The surface this antibody covers is a stretch of helix and the loop that follows it, rich in acidic and amide side chains with a few nonpolar patches between them. It belongs to a 4-oxalocrotonate tautomerase-like domain-containing protein from Enterococcus, and the binder is an Fv. The structures below are all models, and computation alone decides whether a substitution helps, hurts or leaves binding unchanged.

Target sequence: MPHVSVKLYPGRSKEVKQAFAEKLQDFVVQELGCEPNVVSVSFKEIDAEKWKDVIVDEIAGEETYIDADF

Starting Fv: VH: QVQLVQSGGEVKKPGASVKVSCKASGYTFTSFYISWVRQAPGQGLEWMGWINANSGTTNYEQKFQGRVTMTTDTSTGTAYMELRSLTSDDTAVYYCARNHRDEETGMYSFALAVWGQGTTVTVSS VL: DIQLTQSPDSLAVSLGERATINCKSSQSLLLSANGKNQLAWYQQKPGQPPKLLIYWASTRASGVPDRFSGSGSGTDFTLTISSLQAEDVAVYYCQQYRSLPYTFGGGTKVDIK

Predicted starting complex, target first:
């Protein structure tokens, strides 16, 4: 039952986000072998000035596998 | 019983289009992908692309991009493949095939477990 | 794109003897998430669709006789028919599904010697 929660800056259309979500579902099926219908994808748009604070809070207590540069 | 039944053979002229149907039965159609594979006379197998029957999202092999459209009708459990701007190089048997679910573990893979009977498309002037 | 090279192109084997078919991939087919190689083997008889024999490089599909086995890992894979039967005369294809676009090997024709 994987869920993919994507955080990004505002500005992309619903159509762009929908297409990206569908590709993420296919990628999760390809790499994890789960059923396609149990994969969910959501988006949370975060203003740039709040980015660092929101992301630090959200991933607190999580294991990060890939760190971003500033 | 899991089964894919394809539409009948077609003869087409260069420049025409063909649309092949693939009727699925015996399983939950929206839980799987349908790939399309073709085989020219005396030649090997060529993967054309797939469609995710859950979302309708497609992935096409680059040589077919712009000429192929894969769709589904979930109400009838049917997949379709349309190939446009046909040439004699498109003469082949066209197969639909469903991806795989391992019975013991329930895990999915993109091995092609169930195949349709094939649809012969002949392109001649 | 991942290329698959099958060898030999054809072979003739006496009834009851072993047939060995090789498939070499230009890139590793191992999926680290499940530890399984994303390689399948298919049998195709004249006038018929391909039939899945082996998936994950070494797992026999349901209903496939025990004489068919798959082995190998990473880039080098083998299909073995331990005791060739008359009904095993066919063309055999490997296929990778590790990365899009998915690709097939060129096929190996197996005949009775």
């Amino acid at each position: 039952m994987p869920h993919v929660s994507v955080k990004l800056y505002p500005g992309r259309s619903k159509e762009v986000k929908q297409a990206f979500a569908e590709k993420l579902q296919d990628f999760v099926v390809q790499e994890l072998g789960c059923e396609p219908n149990v994969v969910s994808v959501s988006f949370k748009e975060i203003d740039a000035e709040k980015w660092k604070d929101v992301i630090v809070d959200e991933i607190a207590g999580e294991e990060t596998y890939i760190d971003a540069d500033f | 019983q899991v089964q894919l039944v394809q539409s009948g053979g077609e003869v087409k002229k260069p420049g025409a289009s063909v649309k092949v149907s693939c009727k699925a039965s015996g399983y939950t159609f929206t839980s799987f992908y349908i790939s399309w594979v073709r085989q020219a006379p005396g030649q090997g197998l060529e993967w054309m692309g797939w469609i995710n029957a859950n979302s309708g999202t497609t992935n096409y092999e680059q040589k077919f991009q712009g000429r192929v459209t894969m769709t589904t009708d979930t109400s009838t459990g049917t997949a379709y493949m349309e190939l446009r701007s046909l040439t004699s190089d498109d003469t082949a048997v066209y197969y639909c095939a469903r991806n795989h679910r391992d019975e013991e573990t329930g895990m999915y893979s993109f091995a092609l477990a169930v195949w349709g009977q094939g649809t012969t498309v002949t392109v001649s002037s | 794109d991942i290329q698959l090279t099958q060898s030999p192109d054809s072979l003739a084997v006496s009834l009851g003897e072993r047939a060995t078919i090789n498939c070499k991939s230009s890139q590793s087919l191992l999926l680290s998430a499940n530890g399984k190689n994303q390689l399948a083997w298919y049998q195709q008889k004249p006038g018929q669709p391909p039939k899945l024999l082996i998936y994950w490089a070494s797992t026999r599909a349901s209903g496939v006789p025990d004489r068919f086995s798959g082995s190998g890992s990473g880039t080098d894979f083998t299909l073995t028919i331990s005791s060739l039967q008359a009904e095993d005369v066919a063309v055999y294809y490997c296929q990778q599904y590790r990365s899009l676009p998915y690709t097939f090997g060129g096929g190996t024709k197996v005949d009775i010697k």

Numbering runs sequentially along each chain, not by an antibody scheme. On the target, the helix supplies Glu22 through Leu32, and the loop runs from Gly33 to Asn37. Heavy CDR1 and CDR2 sit around target Gln25 and Asp26, heavy CDR3 lies along the helix end and the loop, and the light chain meets target Gln30 and Glu31. Each mutant is built on the best design so far, the incumbent, and compared with it.

The first mutant combines heavy T57Q, R101S and F110Y. Thr57 hydrogen-bonds to target Glu22, Arg101 has no steady contact, and Phe110 rests against target Val29 and Gln30. Predicted affinity goes down. The model cannot place this mutant with confidence, so there are no new contacts to read and no way to apportion blame.

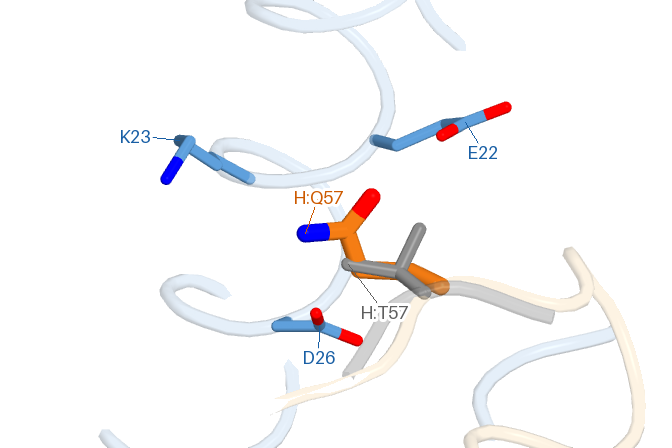
Heavy T57Q near target Glu22, Lys23 and Asp26, with the old side chain gray, the new one orange and the target's residues blue. In every panel, a dashed line is a polar contact in that particular model; some don't hold up in repeat predictions, and the text doesn't count them.

Next come heavy T57Y, again replacing the partner of target Glu22, and heavy A113Y, at a CDR3 position with no regular target contact. In this variant, the interaction is predicted to weaken. Again no reliable pose emerges. Both substitutions add a large ring where a small residue stood, so crowding is a reasonable guess.

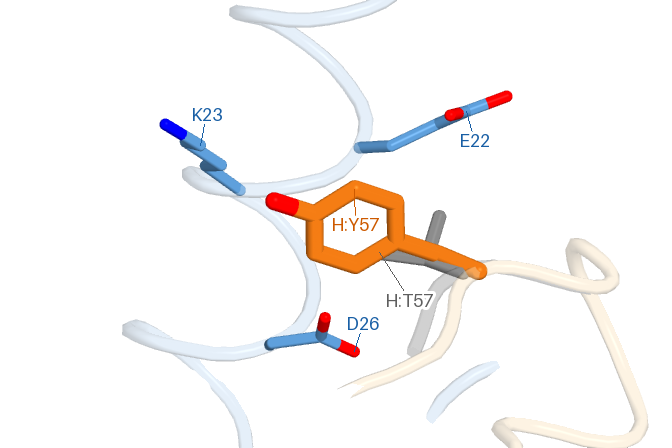
Heavy T57Y with target Glu22, Lys23 and Asp26.

Heavy Y108I is paired with light R98G. Tyr108 makes a backbone-to-backbone hydrogen bond with target Gly33 and lies against Cys34, Glu35 and Pro36. Light Arg98 forms a salt bridge with target Glu31 and a backbone hydrogen bond to Gln30. This form is predicted to grip the target more tightly and becomes the incumbent. Ile108 keeps the backbone bond and packs against target Val29, Gly33 and Glu35. Gly98 makes no lasting contact, and light Tyr102 loses its hydrogen bond to target Gln30, but heavy Arg101 gains a salt bridge to target Glu35 and heavy Asn54 reaches Pro36. A better fit along the loop may outweigh the light-chain losses.

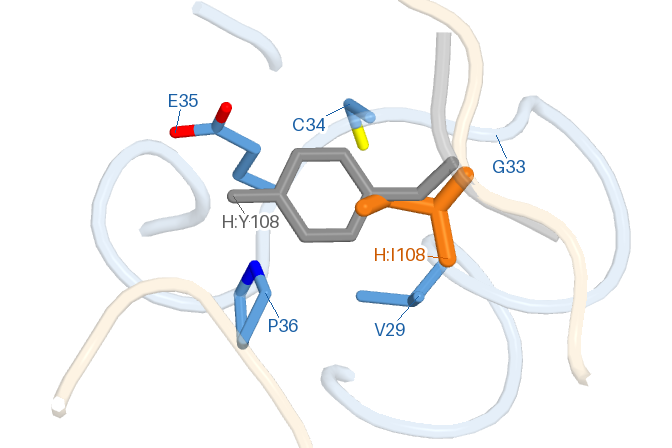
Heavy Y108I with target Val29 and the loop from Gly33 to Pro36.

Heavy Y33I and S55A follow. Tyr33 hydrogen-bonds to target Asp26 and packs against Asp26, Val29 and Pro36, while Ser55 touches target Glu22. Computed affinity falls sharply, and no trustworthy pose remains. I suspect mainly Tyr33, since isoleucine has neither a hydroxyl for the carboxylate nor a broad ring to span helix and loop, but S55A could contribute.

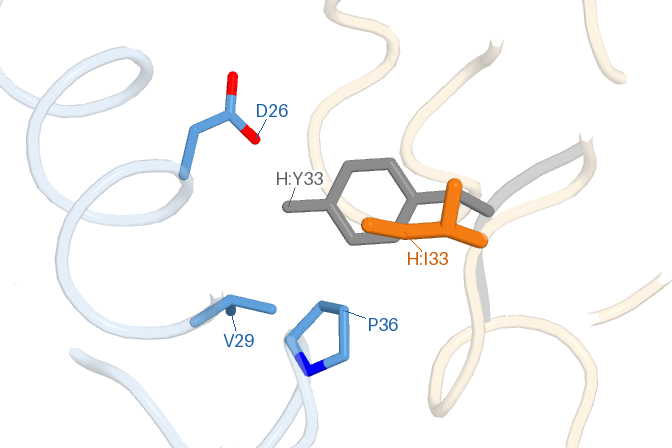
Heavy Y33I with target Asp26, Val29 and Pro36.

Now take heavy T30Q with N54W. Thr30 only grazes target Pro36 and Asn37, whereas Asn54 packs against both and hydrogen-bonds to target Gln25. The modelled interaction weakens. Gln30 on the heavy chain stays just as peripheral, and Trp54 keeps the packing but drops the hydrogen bond. Heavy Thr57 gains packing on target Glu22, while heavy Ser31 loses it on Glu35. The missing amide pairing with Gln25 is a plausible cost.

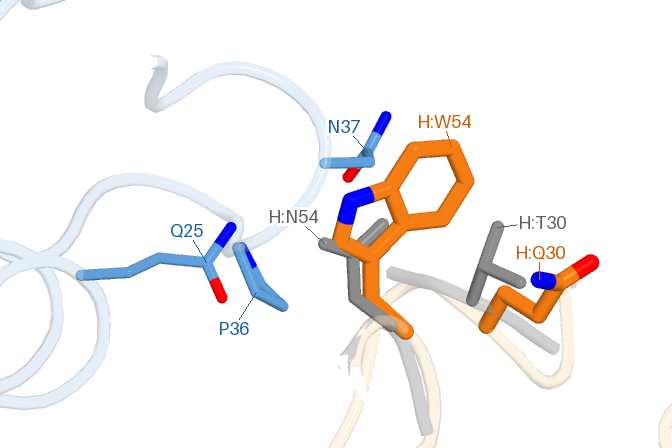
Heavy N54W and T30Q with target Gln25, Pro36 and Asn37.

Heavy G106S and I108V both sit in CDR3. Gly106 brushes target Gly33, and Ile108 has its backbone bond to that residue and its packing around it. This form is expected to hold the target about as tightly, and the incumbent stays. Ser106 remains marginal. Val108 preserves the backbone bond and packs against target Gly33, Cys34 and Glu35, though no longer Val29. A slightly shorter branched side chain seems to do much the same job.

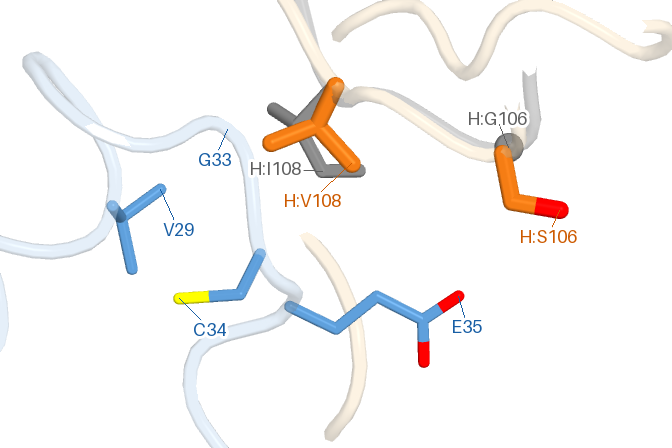
Heavy I108V and G106S with target Val29, Gly33, Cys34 and Glu35.

Heavy T57S comes with S109N. Thr57 is still hydrogen-bonded to target Glu22, and Ser109 has no steady contact. Predicted affinity goes up, so both substitutions carry forward. Ser57 hydrogen-bonds to target Asp26 instead, Asn109 stays off the target, and heavy Arg101 loses its packing on target Glu35 but keeps the salt bridge. Shedding a methyl group may let the hydroxyl turn toward Asp26, although Asn109 could also help by shaping CDR3.

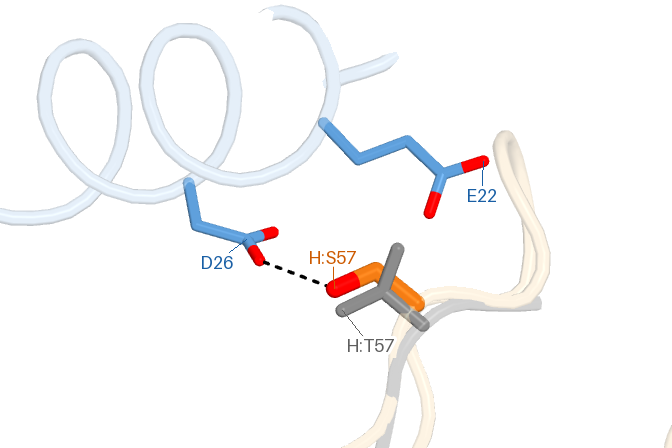
Heavy T57S with target Glu22 and Asp26.

Heavy F32Y, heavy S57T and light K36Y go in together. Phe32 skims target Pro36, Ser57 bonds to Asp26, and light Lys36 has no stable contact. The interaction is predicted to weaken. Neither tyrosine adds a contact, and Thr57 returns to target Glu22. That is the only visible change among the three, and it supports a preference for serine without isolating it.

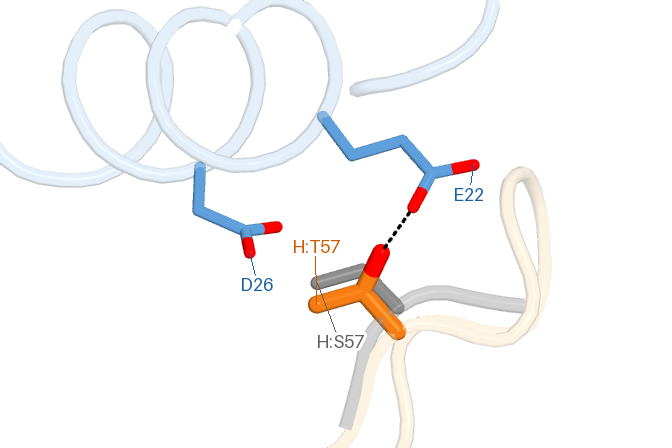
Heavy S57T with target Glu22 and Asp26.

Heavy Y33R and S57Y replace two hydrogen-bond partners of target Asp26, with Tyr33 also covering Val29 and Pro36. This form is predicted to grip far less tightly, and the model finds no dependable pose. Arginine next to an aspartate looks attractive on paper, but a flexible charged chain probably cannot stand in for a ring against valine and proline. Tyr57 may add crowding.

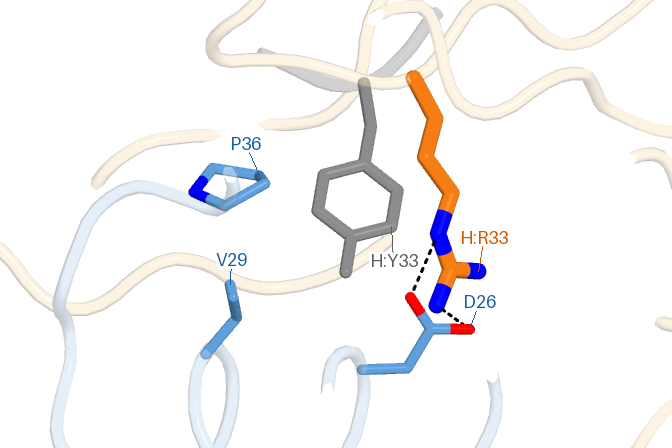
Heavy Y33R with target Asp26, Val29 and Pro36.

Another mutant carries heavy T30D, heavy N99G and light L30V. Heavy Thr30 lies just within reach of target Pro36 and Asn37, and the other two have no consistent target contact. Computed affinity rises, making this the incumbent. Asp30 hydrogen-bonds to target Asn37, while heavy Ser31 gives up hydrogen bonds to target Glu35 and Asn37. A carboxylate is a good acceptor for an asparagine amide, which may explain the gain. Gly99 and light Val30 still make no contact, but could act indirectly.

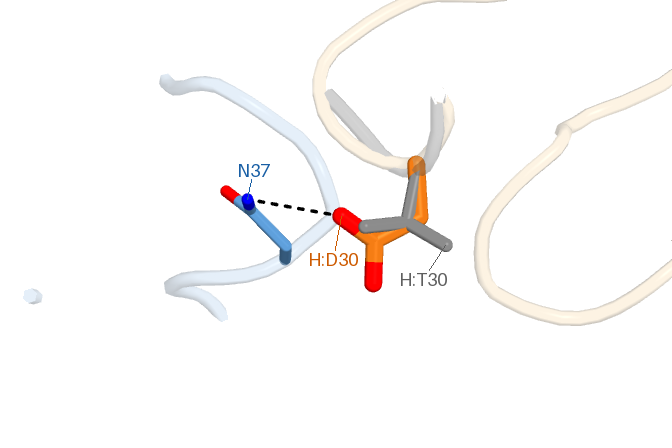
Heavy T30D with target Asn37.

Heavy S57Y is now combined with R101Y. In the incumbent, Ser57 packs against target Glu22 and bonds to Asp26, and Arg101 forms the salt bridge with target Glu35. The modelled interaction is greatly weakened. Tyr57 leans on target Lys23 and Asp26 without the hydrogen bond, Tyr101 hardly reaches Glu35, and heavy Asp30 lets go of Asn37. Heavy Ser31 and light Tyr102 recover their earlier hydrogen bonds, but these apparently cannot make up for the polar contacts lost.

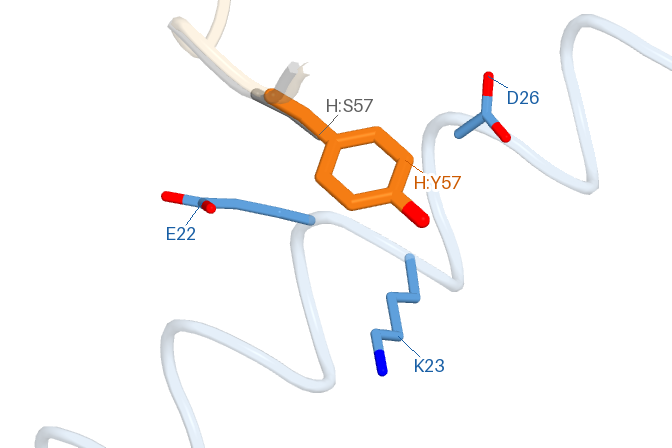
Heavy S57Y with target Glu22, Lys23 and Asp26.

Then there is heavy I108F with light A57G. Ile108 currently packs against target Val29, Cys34 and Glu35 alongside its backbone bond to Gly33, and light Ala57 makes no steady contact. The predicted grip is much looser. Phe108 retains only the backbone bond, and light Gly57 stays off the target. Heavy Met107, Ser31 and Asp30 lose their contacts with target Gly33, Glu35 and Asn37 respectively, though Ser31 bonds to Asn37. With the tyrosine and valine results, this suggests that branched aliphatics suit the spot better than rings.

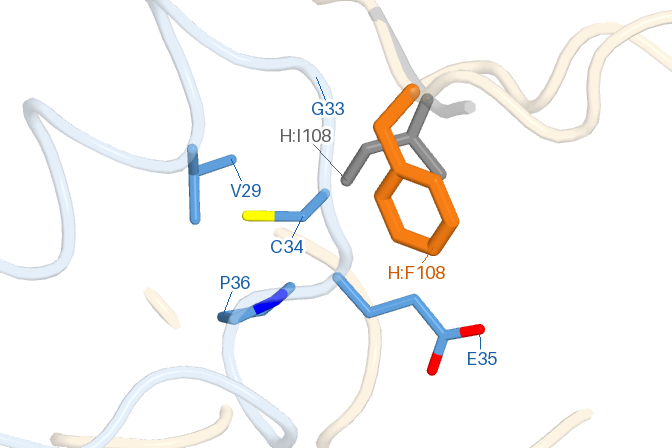
Heavy I108F with target Val29 and the loop from Gly33 to Pro36.

Heavy D30W, W50S and R101H change three contacts at once: the Asp30 hydrogen bond to target Asn37, the Trp50 packing on Asp26, and the Arg101 salt bridge to Glu35. Predicted affinity drops steeply. The pose shifts, Trp30 and His101 only skim the loop, Ser50 has no steady contact, and light Ala33 comes off target Glu31. Histidine is shorter than arginine and mostly neutral, so it is likely a poor partner for Glu35, but any of these losses could matter.

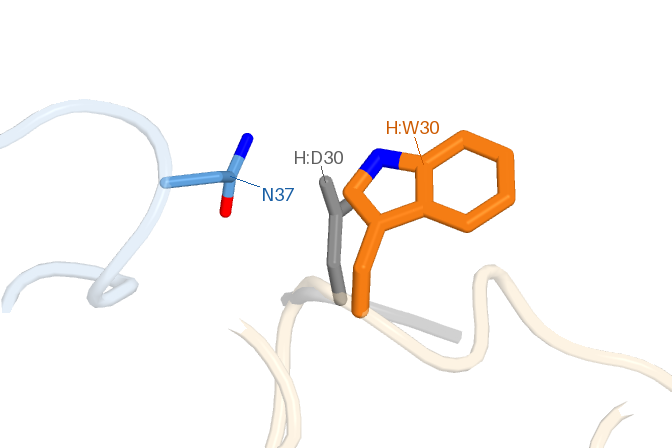
Heavy D30W with target Asn37.

Heavy Y33H and F110Y are joined by light L31Y. Tyr33 spans target Asp26, Val29 and Pro36, Phe110 covers Val29 and Gln30, and light Leu31 rests on Glu31. The interaction is predicted to be much weaker, and the docking becomes uncertain. Histidine keeps a ring at heavy 33, but it is smaller and more polar, and may not reach the same partners. The two added tyrosines are suspects too.

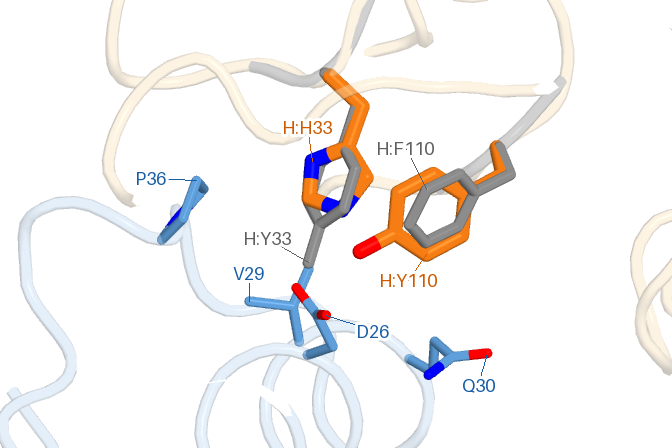
Heavy Y33H and F110Y, laid onto the earlier design's pose, with target Asp26, Val29, Gln30 and Pro36.

Heavy T28S, heavy S31N and light L100K alter the rim. Thr28 grazes target Asn37, Ser31 packs against Glu35, and light Leu100 brushes Gln30. This form is expected to hold on far less tightly. Asn31 hydrogen-bonds to target Glu35 and packs against Asn37, but heavy Asp30 loses its bond to Asn37 and light Ala33 its contact with Glu31. Ser28 and light Lys100 have no steady contacts. The larger Asn31 may displace its neighbor, though the contacts do not fully explain so large a drop.

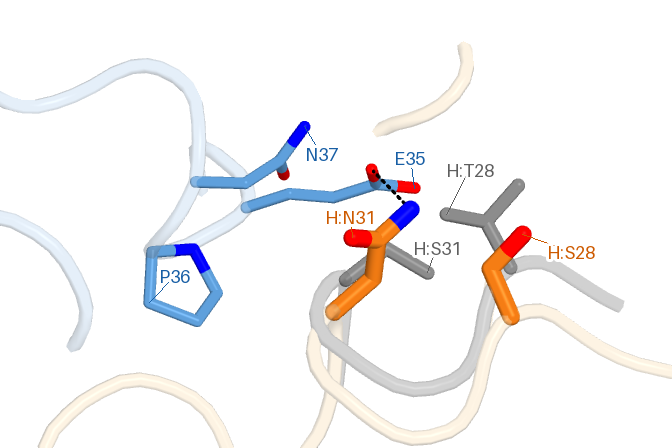
Heavy S31N and T28S with target Glu35, Pro36 and Asn37.

Heavy S31D is paired with light L31I, replacing residues that pack against target Glu35 and Glu31 respectively. Computed affinity falls a long way. Asp31 hydrogen-bonds to target Asn37 but presses its negative charge against Glu35, and light Ile31 scarcely reaches Glu31. Heavy Asp30 loses Asn37, and heavy Tyr33 loses Pro36. Repulsion probably contributes, although asparagine also accompanies a large drop here, so size may count as well as charge.

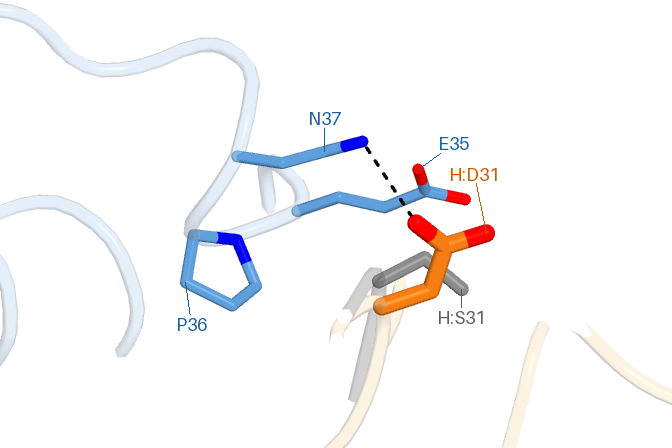
Heavy S31D with target Glu35, Pro36 and Asn37.

The best design overall carries heavy T30D, T57S, N99G, Y108I and S109N with light L30V and R98G. It is predicted to bind far better than the starting Fv, and its modelled interface is confident.

Final Fv: VH: QVQLVQSGGEVKKPGASVKVSCKASGYTFDSFYISWVRQAPGQGLEWMGWINANSGSTNYEQKFQGRVTMTTDTSTGTAYMELRSLTSDDTAVYYCARGHRDEETGMINFALAVWGQGTTVTVSS VL: DIQLTQSPDSLAVSLGERATINCKSSQSLVLSANGKNQLAWYQQKPGQPPKLLIYWASTRASGVPDRFSGSGSGTDFTLTISSLQAEDVAVYYCQQYGSLPYTFGGGTKVDIK

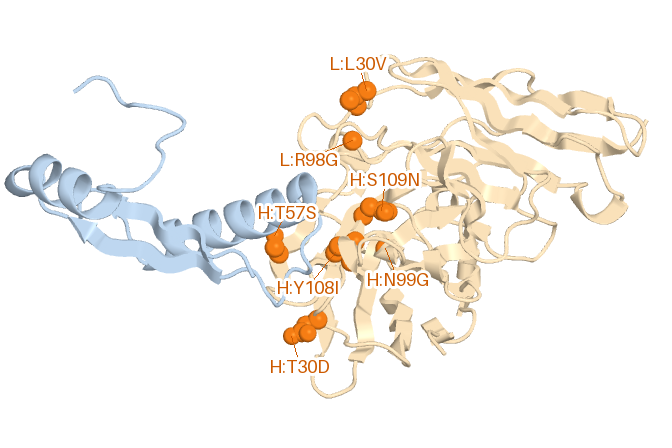
The whole final complex, with the target pale blue, the binder pale orange and the side chains that differ from the start as orange spheres.

Because the substitutions come in groups, position-level advice is inference. On the helix, the predictions favor surrounding target Asp26 with neutral hydrogen-bond partners: tyrosine at heavy 33, which also covers Val29 and Pro36, asparagine at heavy 52, and a small serine at heavy 57, with heavy Trp50 packing alongside. Heavy Asn52 and Asn54 offer amides to target Gln25, heavy Phe110 covers Val29 and Gln30, and light Leu31 and Ala33 rest on Glu31, where a salt bridge appears dispensable.

Along the loop, they favor isoleucine or valine at heavy 108 with its backbone bonded to target Gly33, arginine at heavy 101 for Glu35, and aspartate at heavy 30 for Asn37. They argue against replacing heavy Tyr33, adding bulk at heavy 54 or 57, putting a ring at heavy 108, or giving heavy 31 a larger or acidic side chain beside target Glu35.